An arginine juts from a helix of the target, a positive charge amid a run of largely hydrophobic side chains, with an exposed strand edge nearby. This is the binding site on an adenylate/guanylate cyclase domain-containing protein from a Patescibacteria bacterium, and the design facing it is a 63-residue minibinder.

Target sequence: MAAKKTAKLEKALACKVVRHPEEFLKELLDLRNEHPEREKEIDKKIRGTFECERTVFVLDMSGFSRTVIKHGIIHYLAMVRRMVNVVLPAIHDNRGELVKQEADNAFAVFAAPDDAVHASQDIIRGLQALNTVLPDEKDIFVSIGIGHGDILLIPGVDYFGNELNLASKLGEDIAERGEILLTGAAQAKITDQSLNFQKISAAISGVTMKYYKLVSRE

Starting binder sequence: MRWLPIPVYDDDGNLMVNVSINLDEFSPEIAEQFLEVKKIIGDPTPEEVEKAKKKWGERSRRR

Here is the predicted structure of the unmutated complex.
């Protein structure tokens, strides 16, 4: 019994080709619970398999819950469809990868913050164009938070990390409609010198937080 | 938490993404409406889901 459990763990630690990432993570977490004295070694395997440095992108649609109440679920689903049809191509065309879509929130990763900002600008322009040709009650407004750092990434399923938590707070809680907000870590990695930012220092949940807002030159 | 996947398609009928709806964020009456709509829409095939994930999410590499 103990020898077979140790052999199972050693086989998992030696695995270099992950065919089913979500199932493999569950297996490693189960092994972690079964082998408390080897948690650090298993954690190293988890990080080596799933940890990467990425730009994280969180998009939030303004007024989402109120739309269902005011206009009904069909109107809401039609809005989500219109938003998805603008957002996903913009992410893809700027070398991003969608991780998940939760209601009106799109979660994506990019290799560099420049690409995430460019995708954000394309999204806002695309939604503005769509809003111009539709009645006002069908208008879609979004806010976006961008972070950059080490994350655990399960491609096409989910991701986790402090910079994702910060980006989510910026995009979902702090940004006003049409705003693109970056963490300090993300802004520090911007290389496109045509982009302009306003540094903001604000008390958020009782803690002073510094972040950057993309501002228009034109 | 009760997550309900609702598929979203492009104009050509190709799956773009499953949108995950948290039914617990809504009243029971509205949550039931989402469930009723899901019965009508149905589920995409696993092949459609994988194709959408390759196009919009995972670009290629499994290493």
């Amino acid at each position: 019994m103990a020898a077979k459990k140790t052999a199972k763990l050693e086989k998992a630690l030696a695995c270099k080709v992950v065919r089913h990432p979500e199932e493999f993570l569950k297996e490693l977490l189960d092994l972690r619970n079964e082998h408390p004295e080897r948690e650090k070694e298993i954690d190293k395997k988890i990080r080596g398999t799933f940890e990467c440095e990425r730009t994280v992108f969180v998009l939030d649609m303004s007024g989402f819950s109120r739309t269902v109440i005011k206009h009904g679920i069909i109107h809401y689903l039609a809005m989500v469809r219109r938003m998805v049809n603008v957002v996903l191509p913009a992410i893809h065309d700027n070398r991003g990868e969608l991780v998940k879509q939760e209601a009106d929130n799109a979660f994506a990763v990019f290799a560099a913050p420049d690409d995430a900002v460019h995708a954000s600008q394309d999204i806002i322009r695309g939604l503005q164009a769509l809003n111009t040709v539709l009645p006002d009650e069908k208008d879609i407004f979004v806010s976006i938070g961008i972070g950059h750092g080490d994350i655990l990434l399960i491609p096409g399923v989910d991701y986790f990390g402090n910079e994702l938590n910060l980006a989510s707070k910026l995009g979902e809680d702090i940004a006003e409609r049409g705003e693109i907000l970056l963490t300090g870590a993300a802004q520090a990695k911007i290389t496109d010198q045509s982009l302009n930012f306003q540094k903001i220092s604000a008390a958020i949940s009782g803690v002073t937080m510094k972040y950057y807002k993309l501002v228009s030159r034109e | 938490m009760r997550w309900l996947p609702i598929p979203v398609y492009d104009d050509d009928g190709n799956l773009m993404v499953n949108v995950s709806i948290n039914l617990d964020e809504f009243s029971p009456e509205i949550a039931e409406q989402f469930l009723e709509v899901k019965k009508i829409i149905g589920d995409p095939t696993p092949e459609e889901v994988e194709k959408a994930k390759k196009k919009w999410g995972e670009r290629s590499r499994r290493r």

Every structure and outcome here is a computed prediction, with no laboratory measurement of affinity behind it.

At the start, the binder's second strand pairs with the target's strand edge, through backbone hydrogen bonds from binder Ser20 to target Gln101 and Ala103. The binder's first helix lies against target Val68, Ile73, Tyr76 and Leu77, and its second reaches target Leu88, Pro89 and His92. The arginine, target Arg81, forms a salt bridge with binder Asp11. Each mutant is made from the best design so far, the incumbent, and compared with it.

What happens on changing the binder's valine 19 to threonine? Computed binding stays about level, and the starting design remains the incumbent. On the second strand, the valine rests against target Val80, Gln101 and Ala103. Threonine has a similar shape but carries a hydroxyl, and it hydrogen-bonds to target Gln101 and the Ala103 backbone. The polar gain may just offset the loss of nonpolar contact.

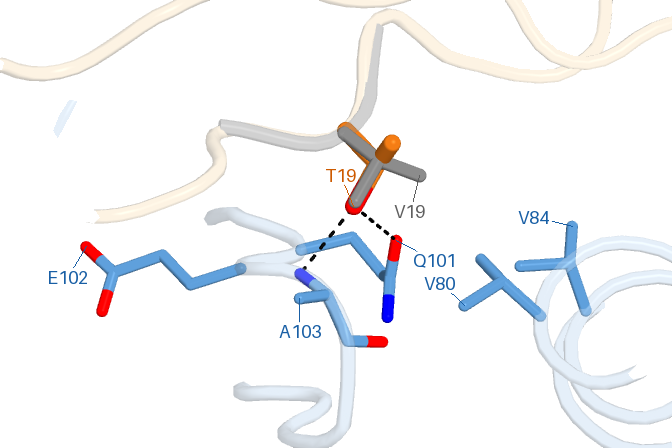
Valine 19 to threonine, with the old side chain gray, the new one orange, and target residues including Val80, Gln101 and Ala103 blue. These views use one predicted model apiece and draw its polar contacts as dashes; the text counts only contacts that most of the models share.

What comes of changing leucine 15 to tyrosine? The mutant outperforms in silico and becomes the incumbent, so Tyr15 is carried forward. Neither side chain makes lasting contact with the target from this binder loop. Elsewhere, the backbone of binder Tyr9 gains a hydrogen bond to target Asn85, while binder Val17 leaves target Val84 and binder Trp56 loses its backbone bond to target Leu98. The benefit may be indirect, perhaps through the loop's shape, but the contacts do not settle it.

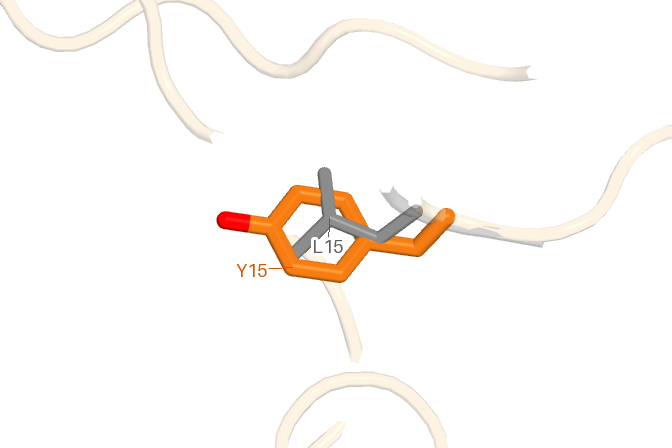
Leucine 15 to tyrosine, with no target residue near enough to draw.

Does changing glutamate 58 to lysine matter? Computed binding hardly moves, and the glutamate stays. In the binder's tail, Glu58 lies near target Glu97, another negative charge. The lysine instead lies near target Arg54, another positive one, so the reversal seems to exchange one repulsion for another.

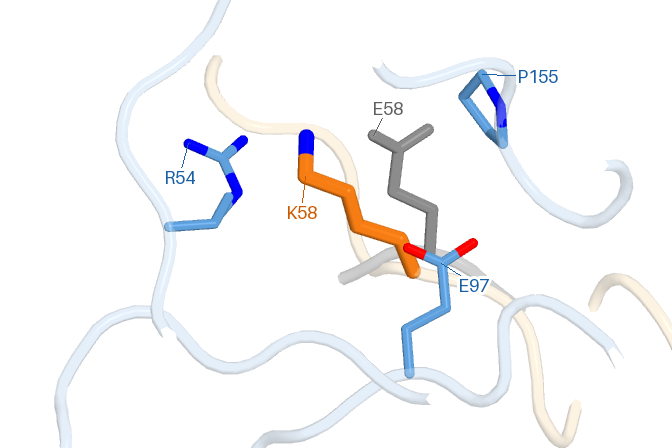
Glutamate 58 to lysine, with target Arg54, Glu97 and Pro155.

How about the next residue along, arginine 59 to lysine? This mutant ties with the incumbent in silico and is set aside. The arginine only grazes target His92 and Arg95, and the lysine finds no lasting partner. With the charge preserved, there is apparently little to lose.

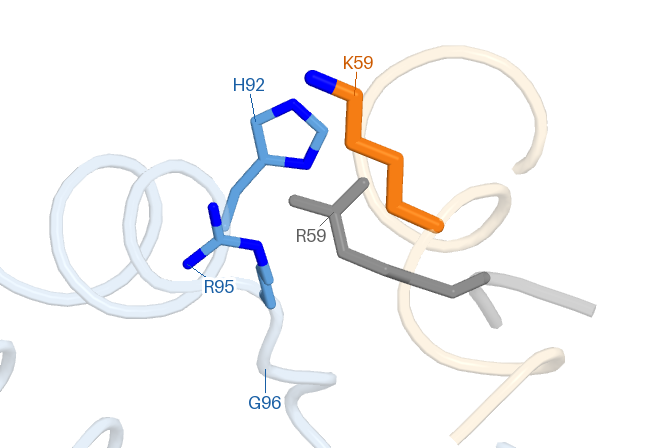
Arginine 59 to lysine, with target His92, Arg95 and Gly96.

What does phenylalanine 34 to isoleucine do? Computed binding goes down. From the binder's first helix, the phenylalanine ring spans target Ile73, Tyr76 and Leu77, of which isoleucine reaches only Ile73. Binder Ile6 also loses touch with target Leu77. Hydrophobic character alone seems insufficient here, since the shorter side chain covers less of the patch.

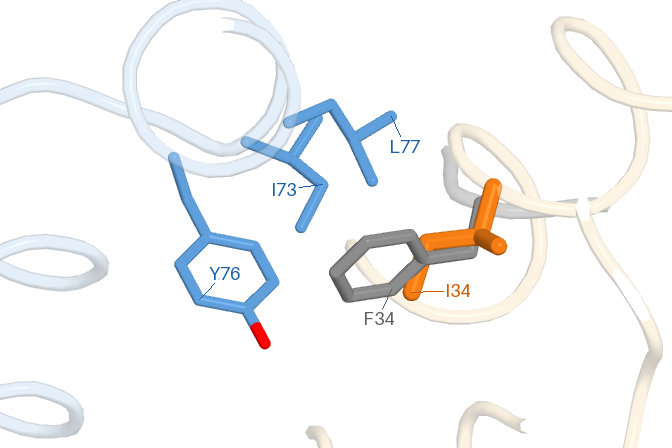
Phenylalanine 34 to isoleucine, with target Ile73, Tyr76 and Leu77.

How does valine 19 to threonine fare with binder Tyr15 in place? Computed binding goes up, and the mutant carrying both edits becomes the incumbent. Threonine again hydrogen-bonds to target Gln101 and the Ala103 backbone, but now it also keeps the contact with target Val80, and binder Phe26 gains one with target Tyr76. Adding polar bonds while retaining that nonpolar contact may explain the gain. An edit's predicted value can depend on the sequence around it.

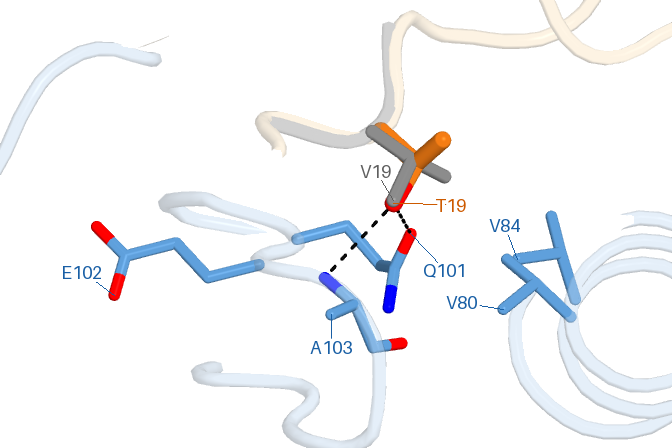
Valine 19 to threonine, with target Val80, Val84, Gln101, Glu102 and Ala103.

What follows from changing isoleucine 21 to tyrosine? The mutant underperforms in silico. This second-strand isoleucine touches target Ala103, and tyrosine adds target Tyr76 and Leu77. However, binder Thr19 trades its hydrogen bonds for simple contact, and target Leu77 loses binder Ile6 while gaining binder Val37. The larger ring plausibly unsettles its neighbours at a cost greater than its new contacts repay.

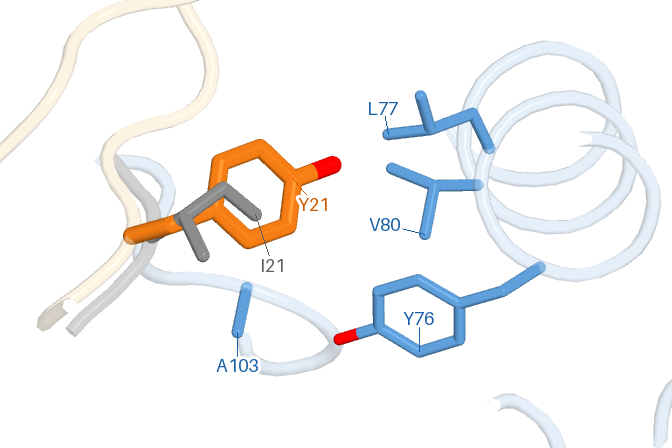
Isoleucine 21 to tyrosine, with target Tyr76, Leu77, Val80 and Ala103.

What is the effect of arginine 59 to tyrosine? Computed binding is essentially unchanged, so the arginine stays. In the present incumbent, it lies against target His92 and hydrogen-bonds to it. Tyrosine instead meets target Arg95, Gly96, Glu97, Phe110 and Ala111, bonding to the backbone of the last. A broader footprint brings no evident benefit, perhaps because the tail is mobile.

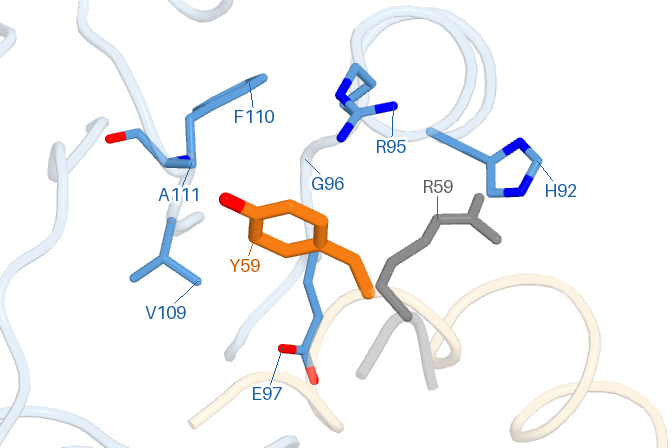
Arginine 59 to tyrosine, with target residues including His92, Arg95, Glu97, Phe110 and Ala111.

How does the binder respond to isoleucine 30 to phenylalanine? Computed binding goes down sharply. The isoleucine, on the first helix, sits against target Val68, and phenylalanine keeps that contact while adding target Ile69 and Ile73. These contacts do not explain the drop, though a rigid ring may be hard to accommodate here.

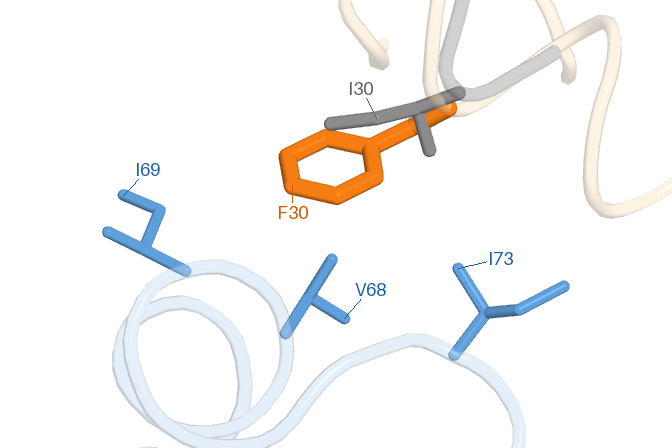
Isoleucine 30 to phenylalanine, with target Val68, Ile69 and Ile73.

Where does changing aspartate 10 to glutamine lead? The mutant underperforms by a wide margin in silico. In the incumbent, this loop residue hydrogen-bonds through its backbone to target Arg81, whereas the mutant cannot be placed reliably on the target. Aspartate often stabilizes turns, and its charge suits a nearby arginine, so either role could be what is lost.

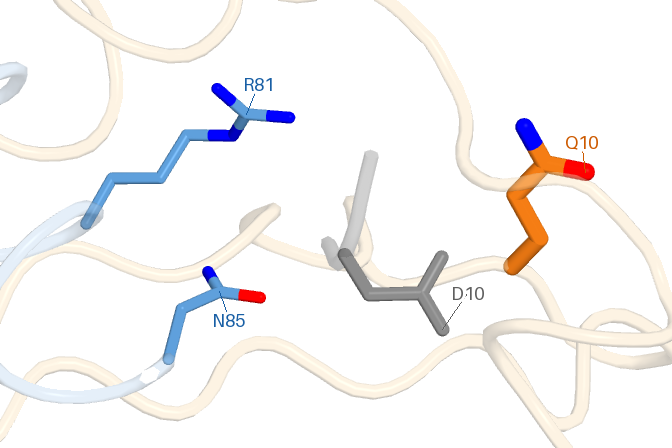
Aspartate 10 to glutamine, overlaid on the incumbent's pose, with target Arg81 and Asn85.

Does tryptophan 3 to isoleucine make a difference? Computed binding holds roughly steady, and the incumbent stands. The first-strand tryptophan leans on target Glu102, while isoleucine has no persistent contact. That meeting between a ring and a charged residue appears to contribute little.

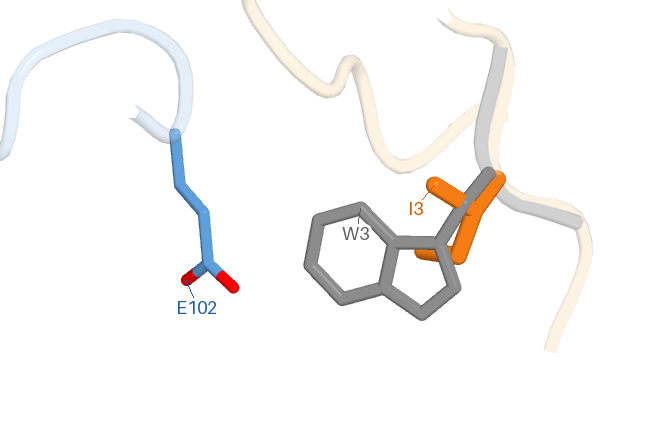
Tryptophan 3 to isoleucine, with target Glu102.

What about valine 37 to isoleucine? The two designs perform alike in silico, and valine is retained. From the first helix, valine touches target Ile73, and isoleucine, one carbon larger, also reaches target Leu77. The hydrophobic patch seems to have room for this small addition without rewarding it.

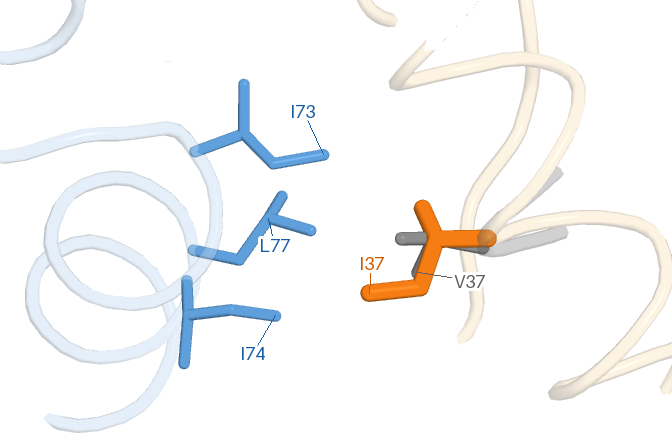
Valine 37 to isoleucine, with target Ile73, Ile74 and Leu77.

How does phenylalanine 34 to tryptophan turn out? It underperforms the incumbent in silico. Tryptophan contacts target Ile73, Tyr76 and Leu77 just as phenylalanine does, but binder Val37 loses its hold on target Ile73, possibly displaced by the bulkier ring. Together with the isoleucine result at position 34, this suggests a space that suits phenylalanine's size and shape.

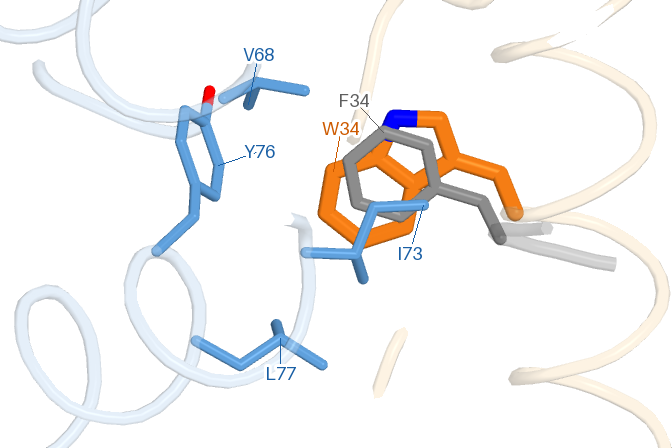
Phenylalanine 34 to tryptophan, with target Val68, Ile73, Tyr76 and Leu77.

What results from changing aspartate 11 to tyrosine? There is no clear shift in computed binding, and the edit is not kept. The loop aspartate's salt bridge to target Arg81 gives way to a tyrosine lying against target Arg81 and Asn85. Aromatic rings can associate favorably with arginine, so one interaction may be standing in for the other.

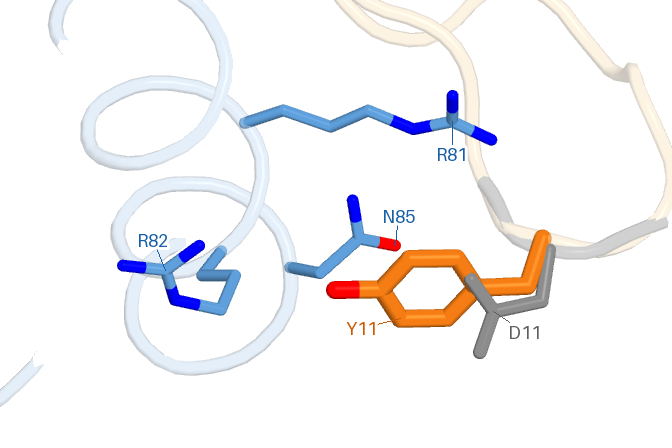
Aspartate 11 to tyrosine, with target Arg81, Arg82 and Asn85.

On the binder's second helix, what does tryptophan 56 to tyrosine do? The mutant roughly matches the incumbent in silico and does not replace it. Tryptophan covers target Leu88, Pro89 and His92, and tyrosine keeps all but the proline. A smaller aromatic side chain apparently serves about as well.

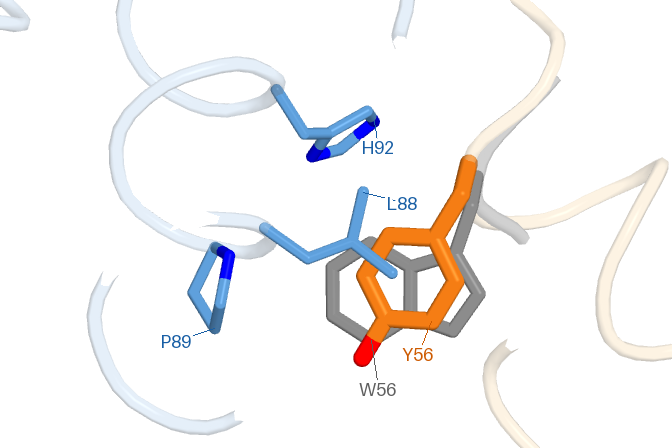
Tryptophan 56 to tyrosine, with target Leu88, Pro89 and His92.

What happens with isoleucine 6 to proline? Computed binding goes down steeply. The first-strand isoleucine nestles against target Leu77, but the mutant yields no trustworthy arrangement of the complex. Proline lacks a backbone amide hydrogen and fits poorly within most strands, so the damage may extend to the binder's own fold.

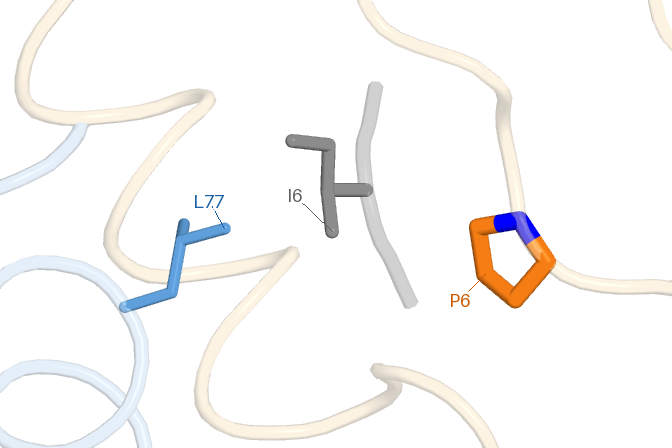
Isoleucine 6 to proline, overlaid on the incumbent's pose, with target Leu77.

Does lysine 55 to serine alter the picture? Computed binding remains much the same, and the lysine stays. On the second helix, its backbone hydrogen-bonds to target His92. Serine makes no stable contact, but the backbone of binder Trp56 takes up a bond to that histidine, while binder Arg59 meets target Pro89 and forms a salt bridge with target Asp93. The neighbours seem to compensate.

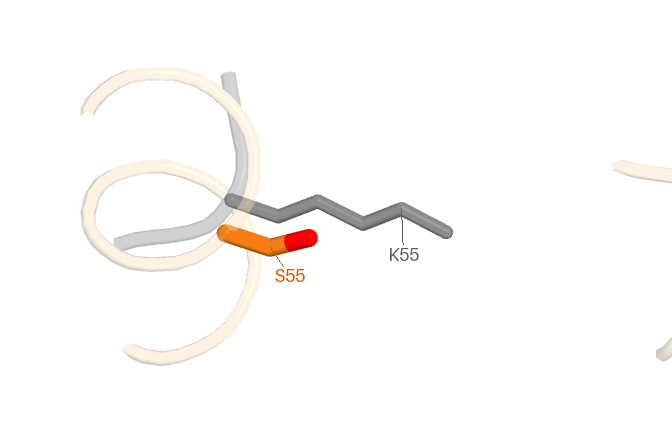
Lysine 55 to serine, with no target residue near enough to draw.

What comes of changing threonine 19 to alanine? The mutant underperforms in silico. Threonine touches target Val80 and hydrogen-bonds to target Gln101 and Ala103, whereas alanine merely brushes them. Binder Ile6 also parts from target Leu77, and binder Phe26 from target Tyr76. Since valine offers the bulk without the hydroxyl and alanine offers neither, threonine probably benefits from combining the two, at least alongside binder Tyr15.

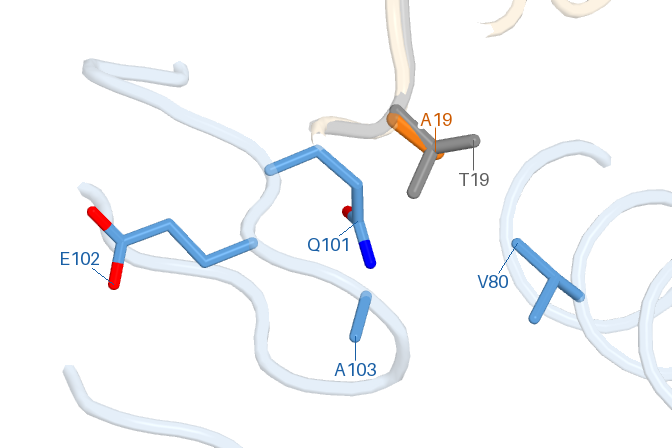
Threonine 19 to alanine, with target Val80, Gln101, Glu102 and Ala103.

The best design overall carries two edits, leucine 15 to tyrosine and valine 19 to threonine. It far outperforms the starting design in silico, and its interface is predicted with confidence.

Final binder sequence: MRWLPIPVYDDDGNYMVNTSINLDEFSPEIAEQFLEVKKIIGDPTPEEVEKAKKKWGERSRRR

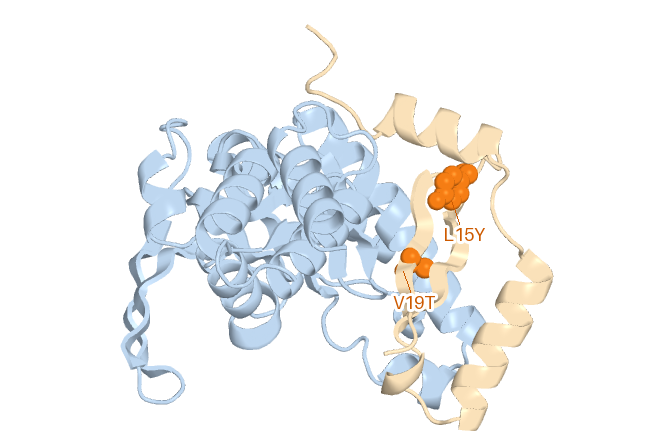
The whole final complex, with the target pale blue, the binder pale orange, and the side chains that differ from the start as orange spheres.

Against this target, the predictions favor a binder that pairs with the exposed strand and fits closely against the neighbouring hydrophobic helix. Binder Ser20 supplies the backbone pairing, and position 19 does best with threonine, bonding to target Gln101 and Ala103 while touching target Val80. That advantage appears with tyrosine at binder position 15, which itself has no steady partner on the target. For the hydrophobic surface, the favored binder residues are phenylalanine at 34 and isoleucine at 6, 21 and 30. Several underperforming mutants lose the contact between binder Ile6 and target Leu77, which suggests it is worth preserving. Near target Arg81, aspartate is favored at binder position 10, while position 11 accepts aspartate or tyrosine.

Binder positions 3, 37, 55, 56, 58 and 59 tolerate the edits tried, without predicted gain. The changes to avoid, by these predictions, are bulkier aromatic side chains at 21, 30 and 34, smaller ones such as alanine at 19 or isoleucine at 34, glutamine at 10, and proline at 6. Additional contacts alone are a poor guide to whether computed binding goes up.